# Mutations in a minibinder against a MarR-family regulator

The target is a MarR-family DNA-binding transcriptional regulator from Cohaesibacter, or possibly one domain of it.

Target sequence: MPNERGEHEEKTIGFLLKQLNDGTKQMVDAKLQPFGLTMTQAQFLYFLRTRMGKTTTPKHFEEHFGIAHPTVVGVLKRLEQKELIAAMPDPEDGRRKIITLAPAEQQIHRQVQATRQTIEACLIDKMTPQEVADLKIMLERLLANIQD

Starting minibinder: MAELLRDIADAQRAGKYNARDFFQRGQNLPLDEPEGRELLRRLLAAAEADLAADPGNESLRRWAEFFRAFVELIDRQ

Co-folded model of the target and the binder:
């Protein structure tokens, strides 16, 4: 892999993944701005949605995102102030709070899904369906290599 | 959702209703649908009826308060 005079670098898979992540994050952030949400706030809402049918506490956010309790509490308070979640004392254990989605979150979920569809269409433009399927398989292999 | 509402009705008729169990089974379901609001109304009504039959029971009072707060949140949206 040639490196030409320090001004041109071979584009590694890691570099391309970073550039793609940064680019798609900017697209999502632009769509979330009218709702007043940060990417982290949107990630918290999505996490709650993936936990449908399960009791969720601030500890679950700490473990899933690998972030400290005060940071989790701060993000949850912001979401509660926007009425996108509810944080209520557990009637069976008053020392902990149950975190759940509020109905107003549904509109944001629909917008995020529409944005994801727009980003997907942009990414795969001018690719055949077979090329897309092959790419997904290769990306899943990369994920398996780093998750073990 | 419709299956959970049926299970609640069956449990209520059999005298086996448990508010915590049914709330946990329905947690984070889409509440902007009529069935989701119906679930919460049924949970609140059952919790209030249980409390009325045993007014000194602190656990029943906490559950009734919990469901009142949740229904109020839903109704404001």
């Amino acid at each position: 892999m040639p490196n030409e005079r320090g001004e041109h670098e071979e584009k590694t898979i890691g570099f391309l993944l970073k550039q793609l992540n940064d680019g798609t994050k900017q697209m999502v952030d632009a769509k979330l701005q009218p709702f007043g949400l940060t990417m982290t706030q949107a990630q918290f809402l999505y996490f709650l949605r993936t936990r449908m049918g399960k009791t969720t506490t601030p500890k679950h956010f700490e473990e899933h995102f690998g972030i400290a309790h005060p940071t989790v509490v701060g993000v949850l308070k912001r979401l509660e102030q926007k009425e996108l979640i509810a944080a209520m004392p557990d009637p069976e254990d008053g020392r902990r709070k149950i975190i759940t989605l509020a109905p107003a979150e549904q509109q944001i979920h629909r917008q995020v899904q529409a944005t994801r569809q727009t980003i997907e269409a942009c990414l795969i433009d001018k690719m055949t369906p077979q090329e897309v399927a092959d790419l997904k398989i290769m990306l899943e292999r990369l994920l398996a290599n780093i998750q073990d | 959702m419709a299956e959970l509402l049926r299970d609640i009705a069956d449990a209520q008729r059999a005298g086996k209703y448990n508010a915590r169990d049914f709330f946990q089974r329905g947690q984070n379901l889409p509440l902007d649908e009529p069935e989701g609001r119906e679930l919460l109304r049924r949970l609140l009504a059952a919790a209030e009826a249980d409390l009325a039959a045993d007014p000194g029971n602190e656990s029943l009072r906490r559950w009734a308060e919990f469901f009142r707060a949740f229904v109020e949140l839903i109704d404001r949206q």

The site comprises target strands bearing Met88, Ile98 and Thr100, a loop from Met52 to Thr55, an acidic loop containing Asp90, Pro91 and Glu92, and helical Pro103 and Gln106. The 77-residue binder faces it with helices 2 and 4.

All structures and binding effects here are computational predictions, with no experimental measurements behind them. Each mutant is compared with the template, the best design up to that point. Residues belong to the binder unless assigned to the target.

## Q27F and F66V

This mutant is predicted to bind more weakly. In the template, Gln27 hydrogen-bonds to the backbone of target Gly53 and Ile99, while Phe66 rests against target Met88 and Pro91. Phenylalanine lacks a polar side chain and valine has less reach, so either could contribute. The mutant has no reliable placement.

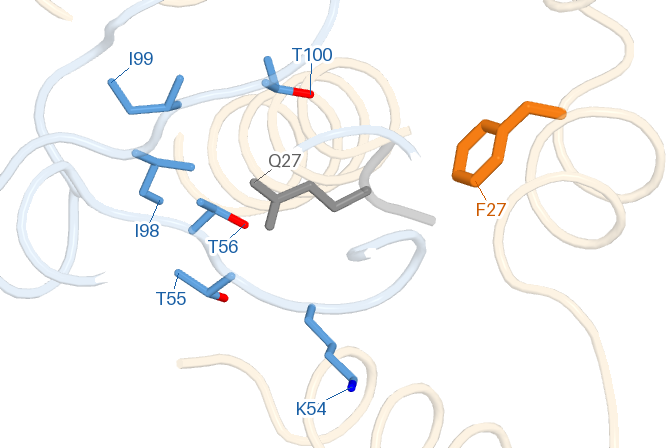
Q27F near target Lys54 and Ile99, with the old side chain gray, the new one orange and target residues blue. Each close-up shows one of several predicted models, with close polar atoms joined by dashes; some don't hold up in repeat predictions, and the text doesn't count them.

## N28L, D32S, R62Y and F70L

The modelled interaction gets weaker. Leucine cannot reproduce the hydrogen bond from Asn28 to target Thr100. The other mutations alter contacts of Asp32 with target Gln106, Arg62 with target Pro91, and Phe70 with target Met88 and Thr100. What replaces them is uncertain.

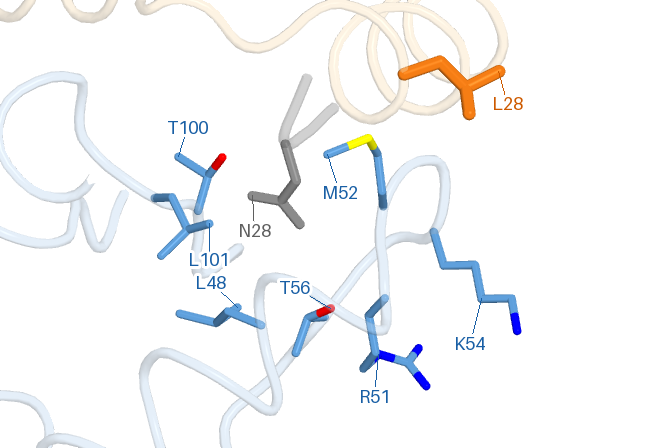
N28L near target Met52 and Thr100.

## A19Y, R20Q, F23Y and F70Y

The combination is computed to be favorable and becomes the template. Phe23 only grazes target Ile98, whereas Tyr23 hydrogen-bonds to target Thr100. Tyr70 preserves its predecessor's packing and adds hydrogen bonds to target Thr100 and the Leu101 backbone. The added hydroxyls plausibly suit this partly polar strand, although Asn28 loses its own bond there. Gln20 still touches target Glu92, and position 19 remains without steady contact.

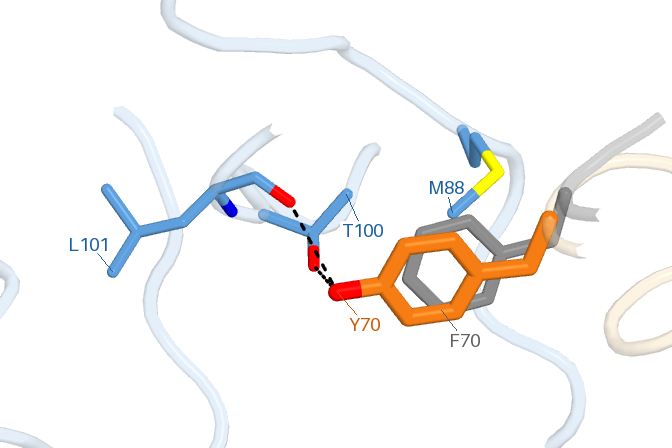
F70Y with target Met88, Thr100 and Leu101.

## Y23Q, L31A, E33Q and F66S

Predicted binding is much weaker, and the binder's position becomes uncertain. Tyr23, which bonds to target Thr100, loses its ring, and Glu33 loses its charge near target Arg110. Alanine and serine probably leave gaps where Leu31 meets target Pro103 and Phe66 covers target Met88 and Pro91.

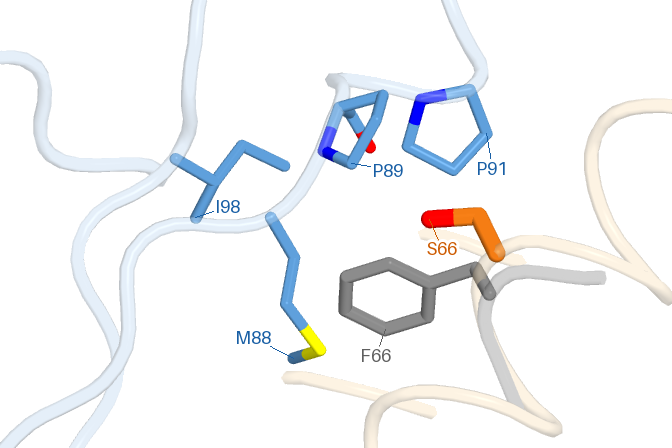
F66S near target Met88, Pro91 and Ile98.

## Q24N and R62M

The pair is computed to be strongly unfavorable. Gln24, which lies against target Gly53, is shortened, and Arg62, against target Pro91, loses its charge. These modest contacts do not explain so large a decline, and no dependable complex emerges.

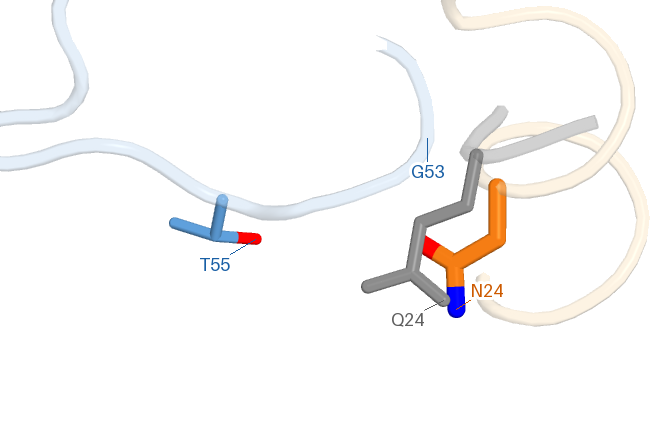
Q24N near target Gly53 and Thr55.

## P30A, L31A, D32T and L73I

The modelled interaction weakens sharply, leaving the arrangement unresolved. Threonine cannot retain the salt bridge from Asp32 to target Arg110, and alanine shortens the reach of Leu31 toward target Pro103. Replacing Pro30 may also loosen this loop, while isoleucine reshapes the contact of Leu73 with target Ala102.

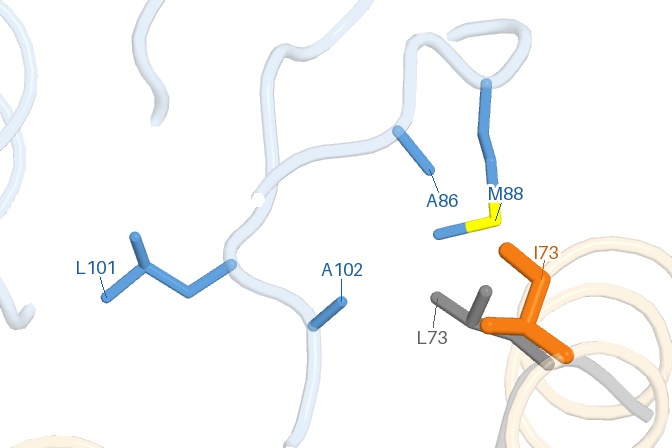
L73I near target Ala86, Met88 and Ala102.

## L29Y, E33K, F66I and L73A

This mutant is predicted to bind far more weakly and has no clear docking position. Leu29 and Glu33 are peripheral, though lysine could repel target Arg110. Shrinking Phe66 and Leu73 may matter more, since together they cover nonpolar target Met88, Pro91 and Ala102.

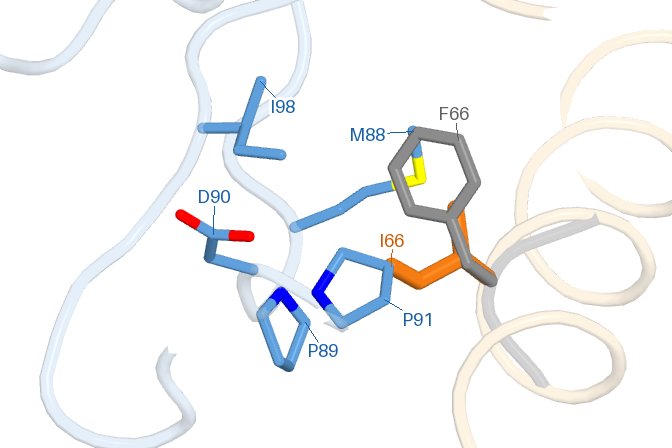
F66I near target Met88, Pro91 and Ile98.

## A14R, N18I, N28E and Y70R

These mutations are computed to be highly unfavorable. Ala14, Asn18 and Asn28 have little or no target contact, making Y70R the likeliest cause. It puts a flexible, charged chain where a ring meets target Met88 and Thr100, although the new contacts cannot be established.

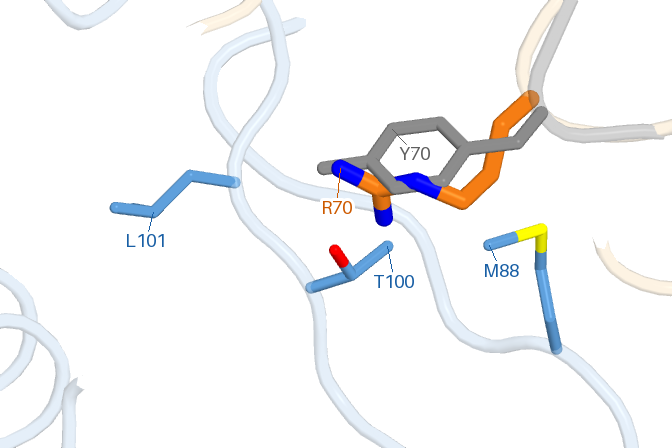
Y70R near target Met88, Thr100 and Leu101.

## Q24V, L31N, R62H and Y70W

Here the modelled interaction is much weaker, with no trustworthy geometry. Tryptophan is bulkier than Tyr70 and lacks its hydroxyl, and asparagine brings a polar group to the Leu31 contact with target Pro103. The side chains facing target Gly53 and Pro91 also shorten, so no single cause can be assigned.

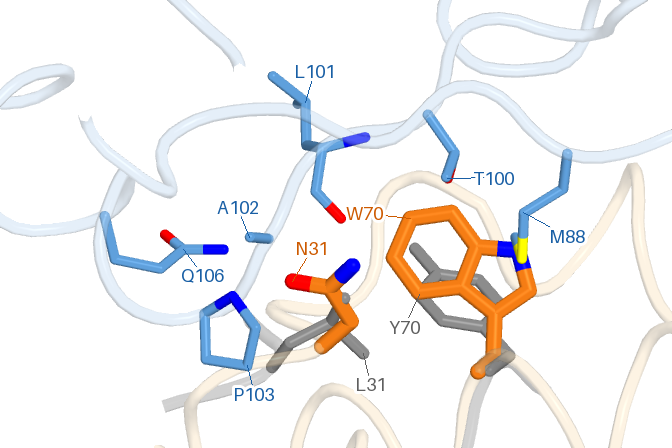
Y70W and L31N near target Met88, Thr100 and Pro103.

## Q20R, Q24N, N28M and R62M

This mutant is predicted to bind more tightly and becomes the template. Gln20 merely touches target Glu92, but Arg20 forms salt bridges with target Asp90 and Glu92 and hydrogen-bonds to target Thr55, despite the nearby positive charge of target Arg96. Asn24 also bonds to that threonine and extends its contact from target Gly53 to Lys54.

Met28 settles against target Met52, which Asn28 only brushes, and Met62 maintains contact with target Pro91. Tyr23 gains packing against target Ile98, while Trp63 loses a hydrogen bond to target Glu92.

Q24N and R62M are computed to be strongly unfavorable as a pair in the same template, so Q20R, N28M or both account for the reversal.

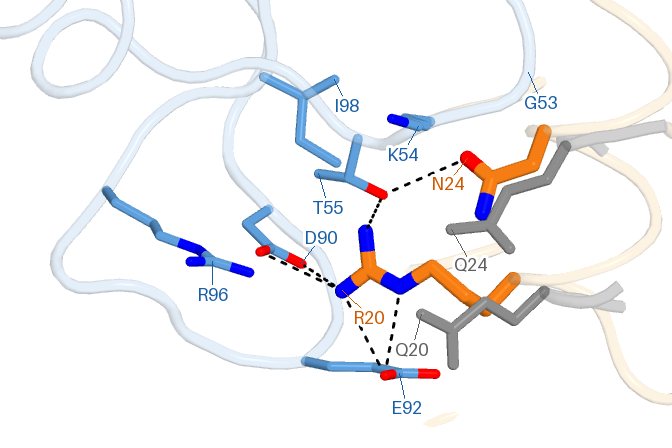
Q20R and Q24N with target Thr55, Asp90, Glu92 and Arg96.

## R20Y, N24Y, F66Y and I74F

Much weaker binding is predicted, without a settled orientation. Tyrosine cannot form the salt bridges of Arg20 and may crowd the target loop around Thr55 that Asn24 engages. Phe66 acquires a hydroxyl beside nonpolar target Met88, Pro91 and Ile98, and position 74 grows beside target Pro103.

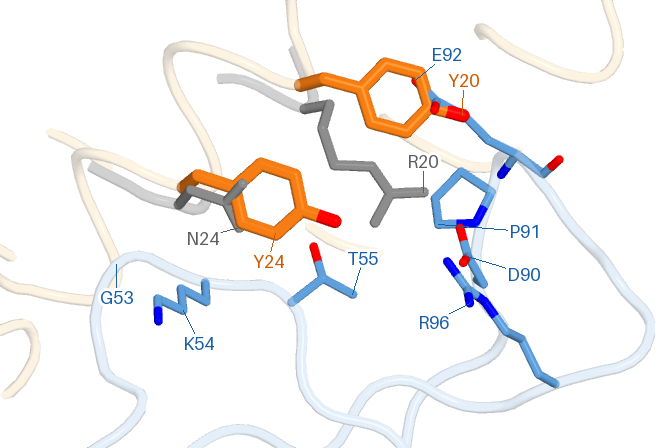
R20Y and N24Y near target Thr55, Asp90 and Glu92.

## F66R, A69F, L73F and Q77M

The set is computed to be very unfavorable, and its contacts are uncertain. Arginine brings charge into the hydrophobic patch under Phe66. New rings at 69 and 73 may crowd target Met88 and Ala102, while methionine lacks the amide with which Gln77 can bond to the backbone of target Glu83 and Ala104.

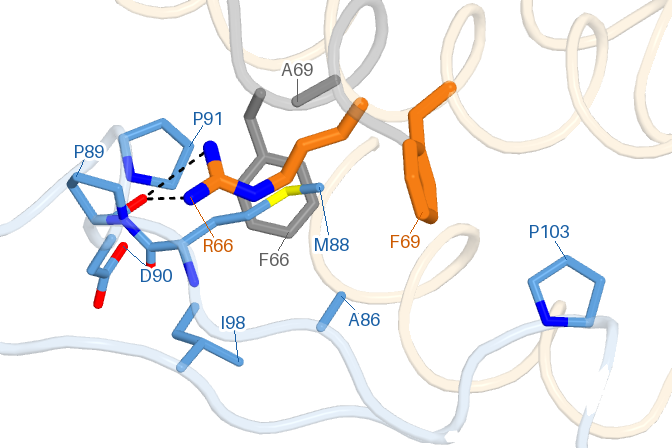
F66R and A69F near target Met88, Pro91 and Ile98.

## N24Y, L29F, Y70M and I74S

The modelled interaction gets far weaker, and the fit is poorly defined. Tyrosine again replaces the compact Asn24 beside target Thr55, while Leu29 is only marginally involved. Losing the Tyr70 ring and the bulk of Ile74 probably reduces coverage of target Met88, Thr100 and Pro103.

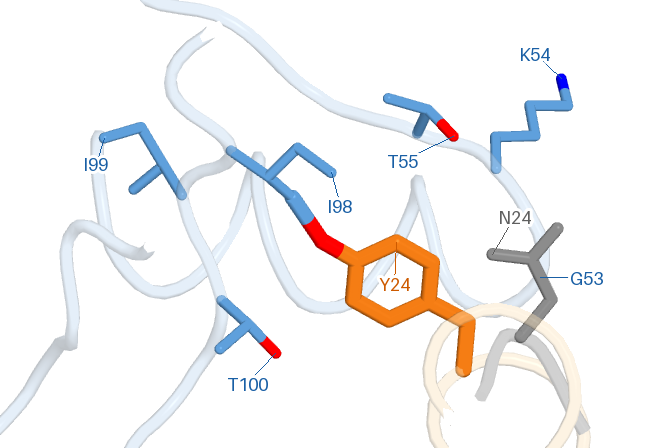
N24Y near target Gly53, Lys54 and Thr55.

## R20N, Y23R, L29V and F66M

This mutant is predicted to bind much more weakly, in a different pose. Neither Asn20 nor Arg23 holds a steady contact, so the salt bridges and the position 23 bond to target Thr100 disappear. Met66 keeps target Met88 but exchanges target Pro91 and Ile98 for Pro103, and Val29 stays peripheral. Helix 2 appears to lose its anchors.

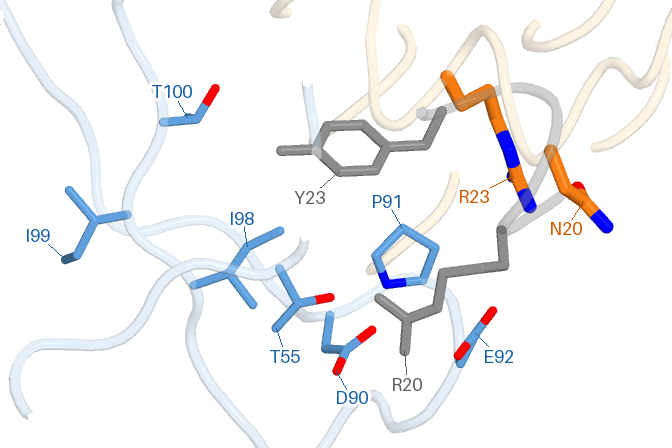
R20N and Y23R with target Asp90, Glu92 and Thr100.

## A46L and I74H

The modelled interaction gets much stronger, and this mutant becomes the template. The contacts offer little explanation. His74 meets target Pro103 as Ile74 does, position 46 has no steady target contact before or after, and Gln77 loses its hold on target Ala104. Leu46 might stabilize the binder from helix 3, or the histidine ring might fit the proline better, but the effects are not separated.

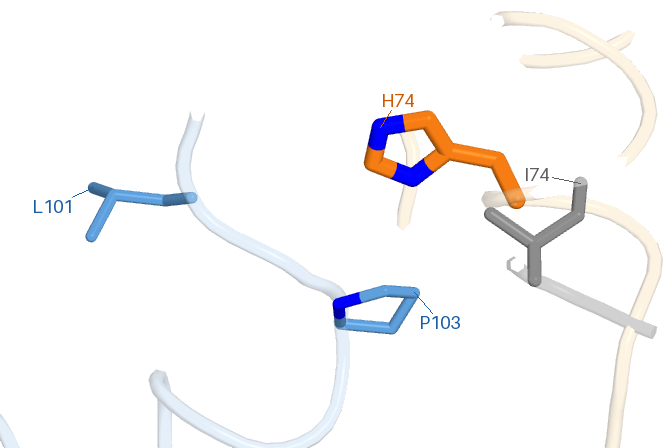
I74H with target Leu101 and Pro103.

## R20N, M62Y, F66L and Q77V

These mutations are computed to be strongly unfavorable and yield no convincing complex. Neutral Asn20 cannot make salt bridges to the target's acidic loop. Met62 grows and Phe66 shrinks beside target Pro91, possibly disturbing the packing there. Gln77 has little contact left to lose.

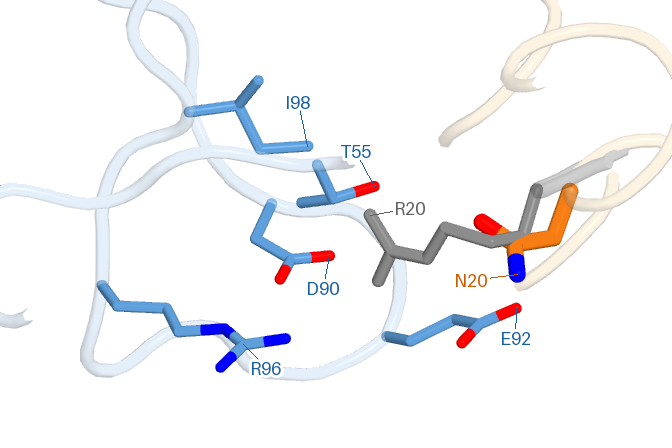
R20N near target Thr55, Asp90 and Glu92.

## The final design

The best design is the A46L and I74H mutant, which also carries A19Y, F23Y, Q24N, N28M, R62M and F70Y. It is predicted to bind much more tightly than the start, with a confidently modelled interface.

Final sequence: MAELLRDIADAQRAGKYNYRDFYNRGQMLPLDEPEGRELLRRLLALAEADLAADPGNESLRMWAEFFRAYVELHDRQ

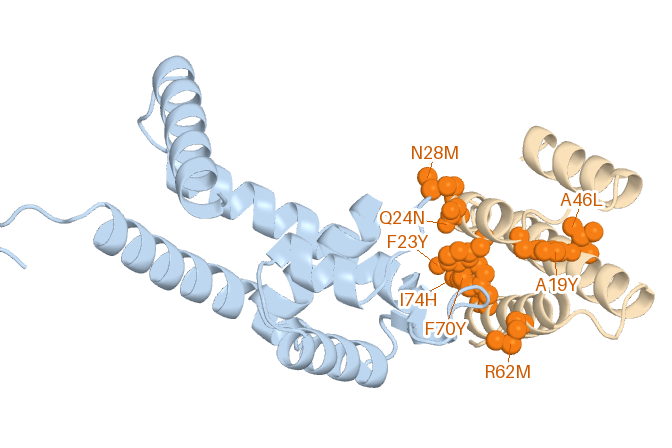
The final complex, with the target pale blue, the binder pale orange and side chains differing from the start as orange spheres.

## What the target wants from a binder

On helix 2, the predictions favor a long, positive Arg20 for target Asp90 and Glu92, and Tyr23 to touch target Ile98 and hydrogen-bond to Thr100. The target's Met52 to Thr55 loop suits polar Asn24 and Gln27 alongside nonpolar Met28.

On helix 4, they favor a largely hydrophobic face: Met62 and Trp63 at target Pro91, Phe66 across target Met88, Pro91 and Ile98, and Leu73 and His74 at target Pro103, with Leu46 away from the interface. Tyr70 covers target Met88 and Thr100, though its earlier hydrogen bonds are absent from the final model.

The predictions argue against replacing Phe66, since every mutant that does so is computed to bind more weakly. They also discourage swapping Tyr23 or Tyr70, putting a large ring at 24, and shrinking Leu31 or Leu73. Because every mutant combines several mutations, these preferences are inferences that may depend on the neighboring residues.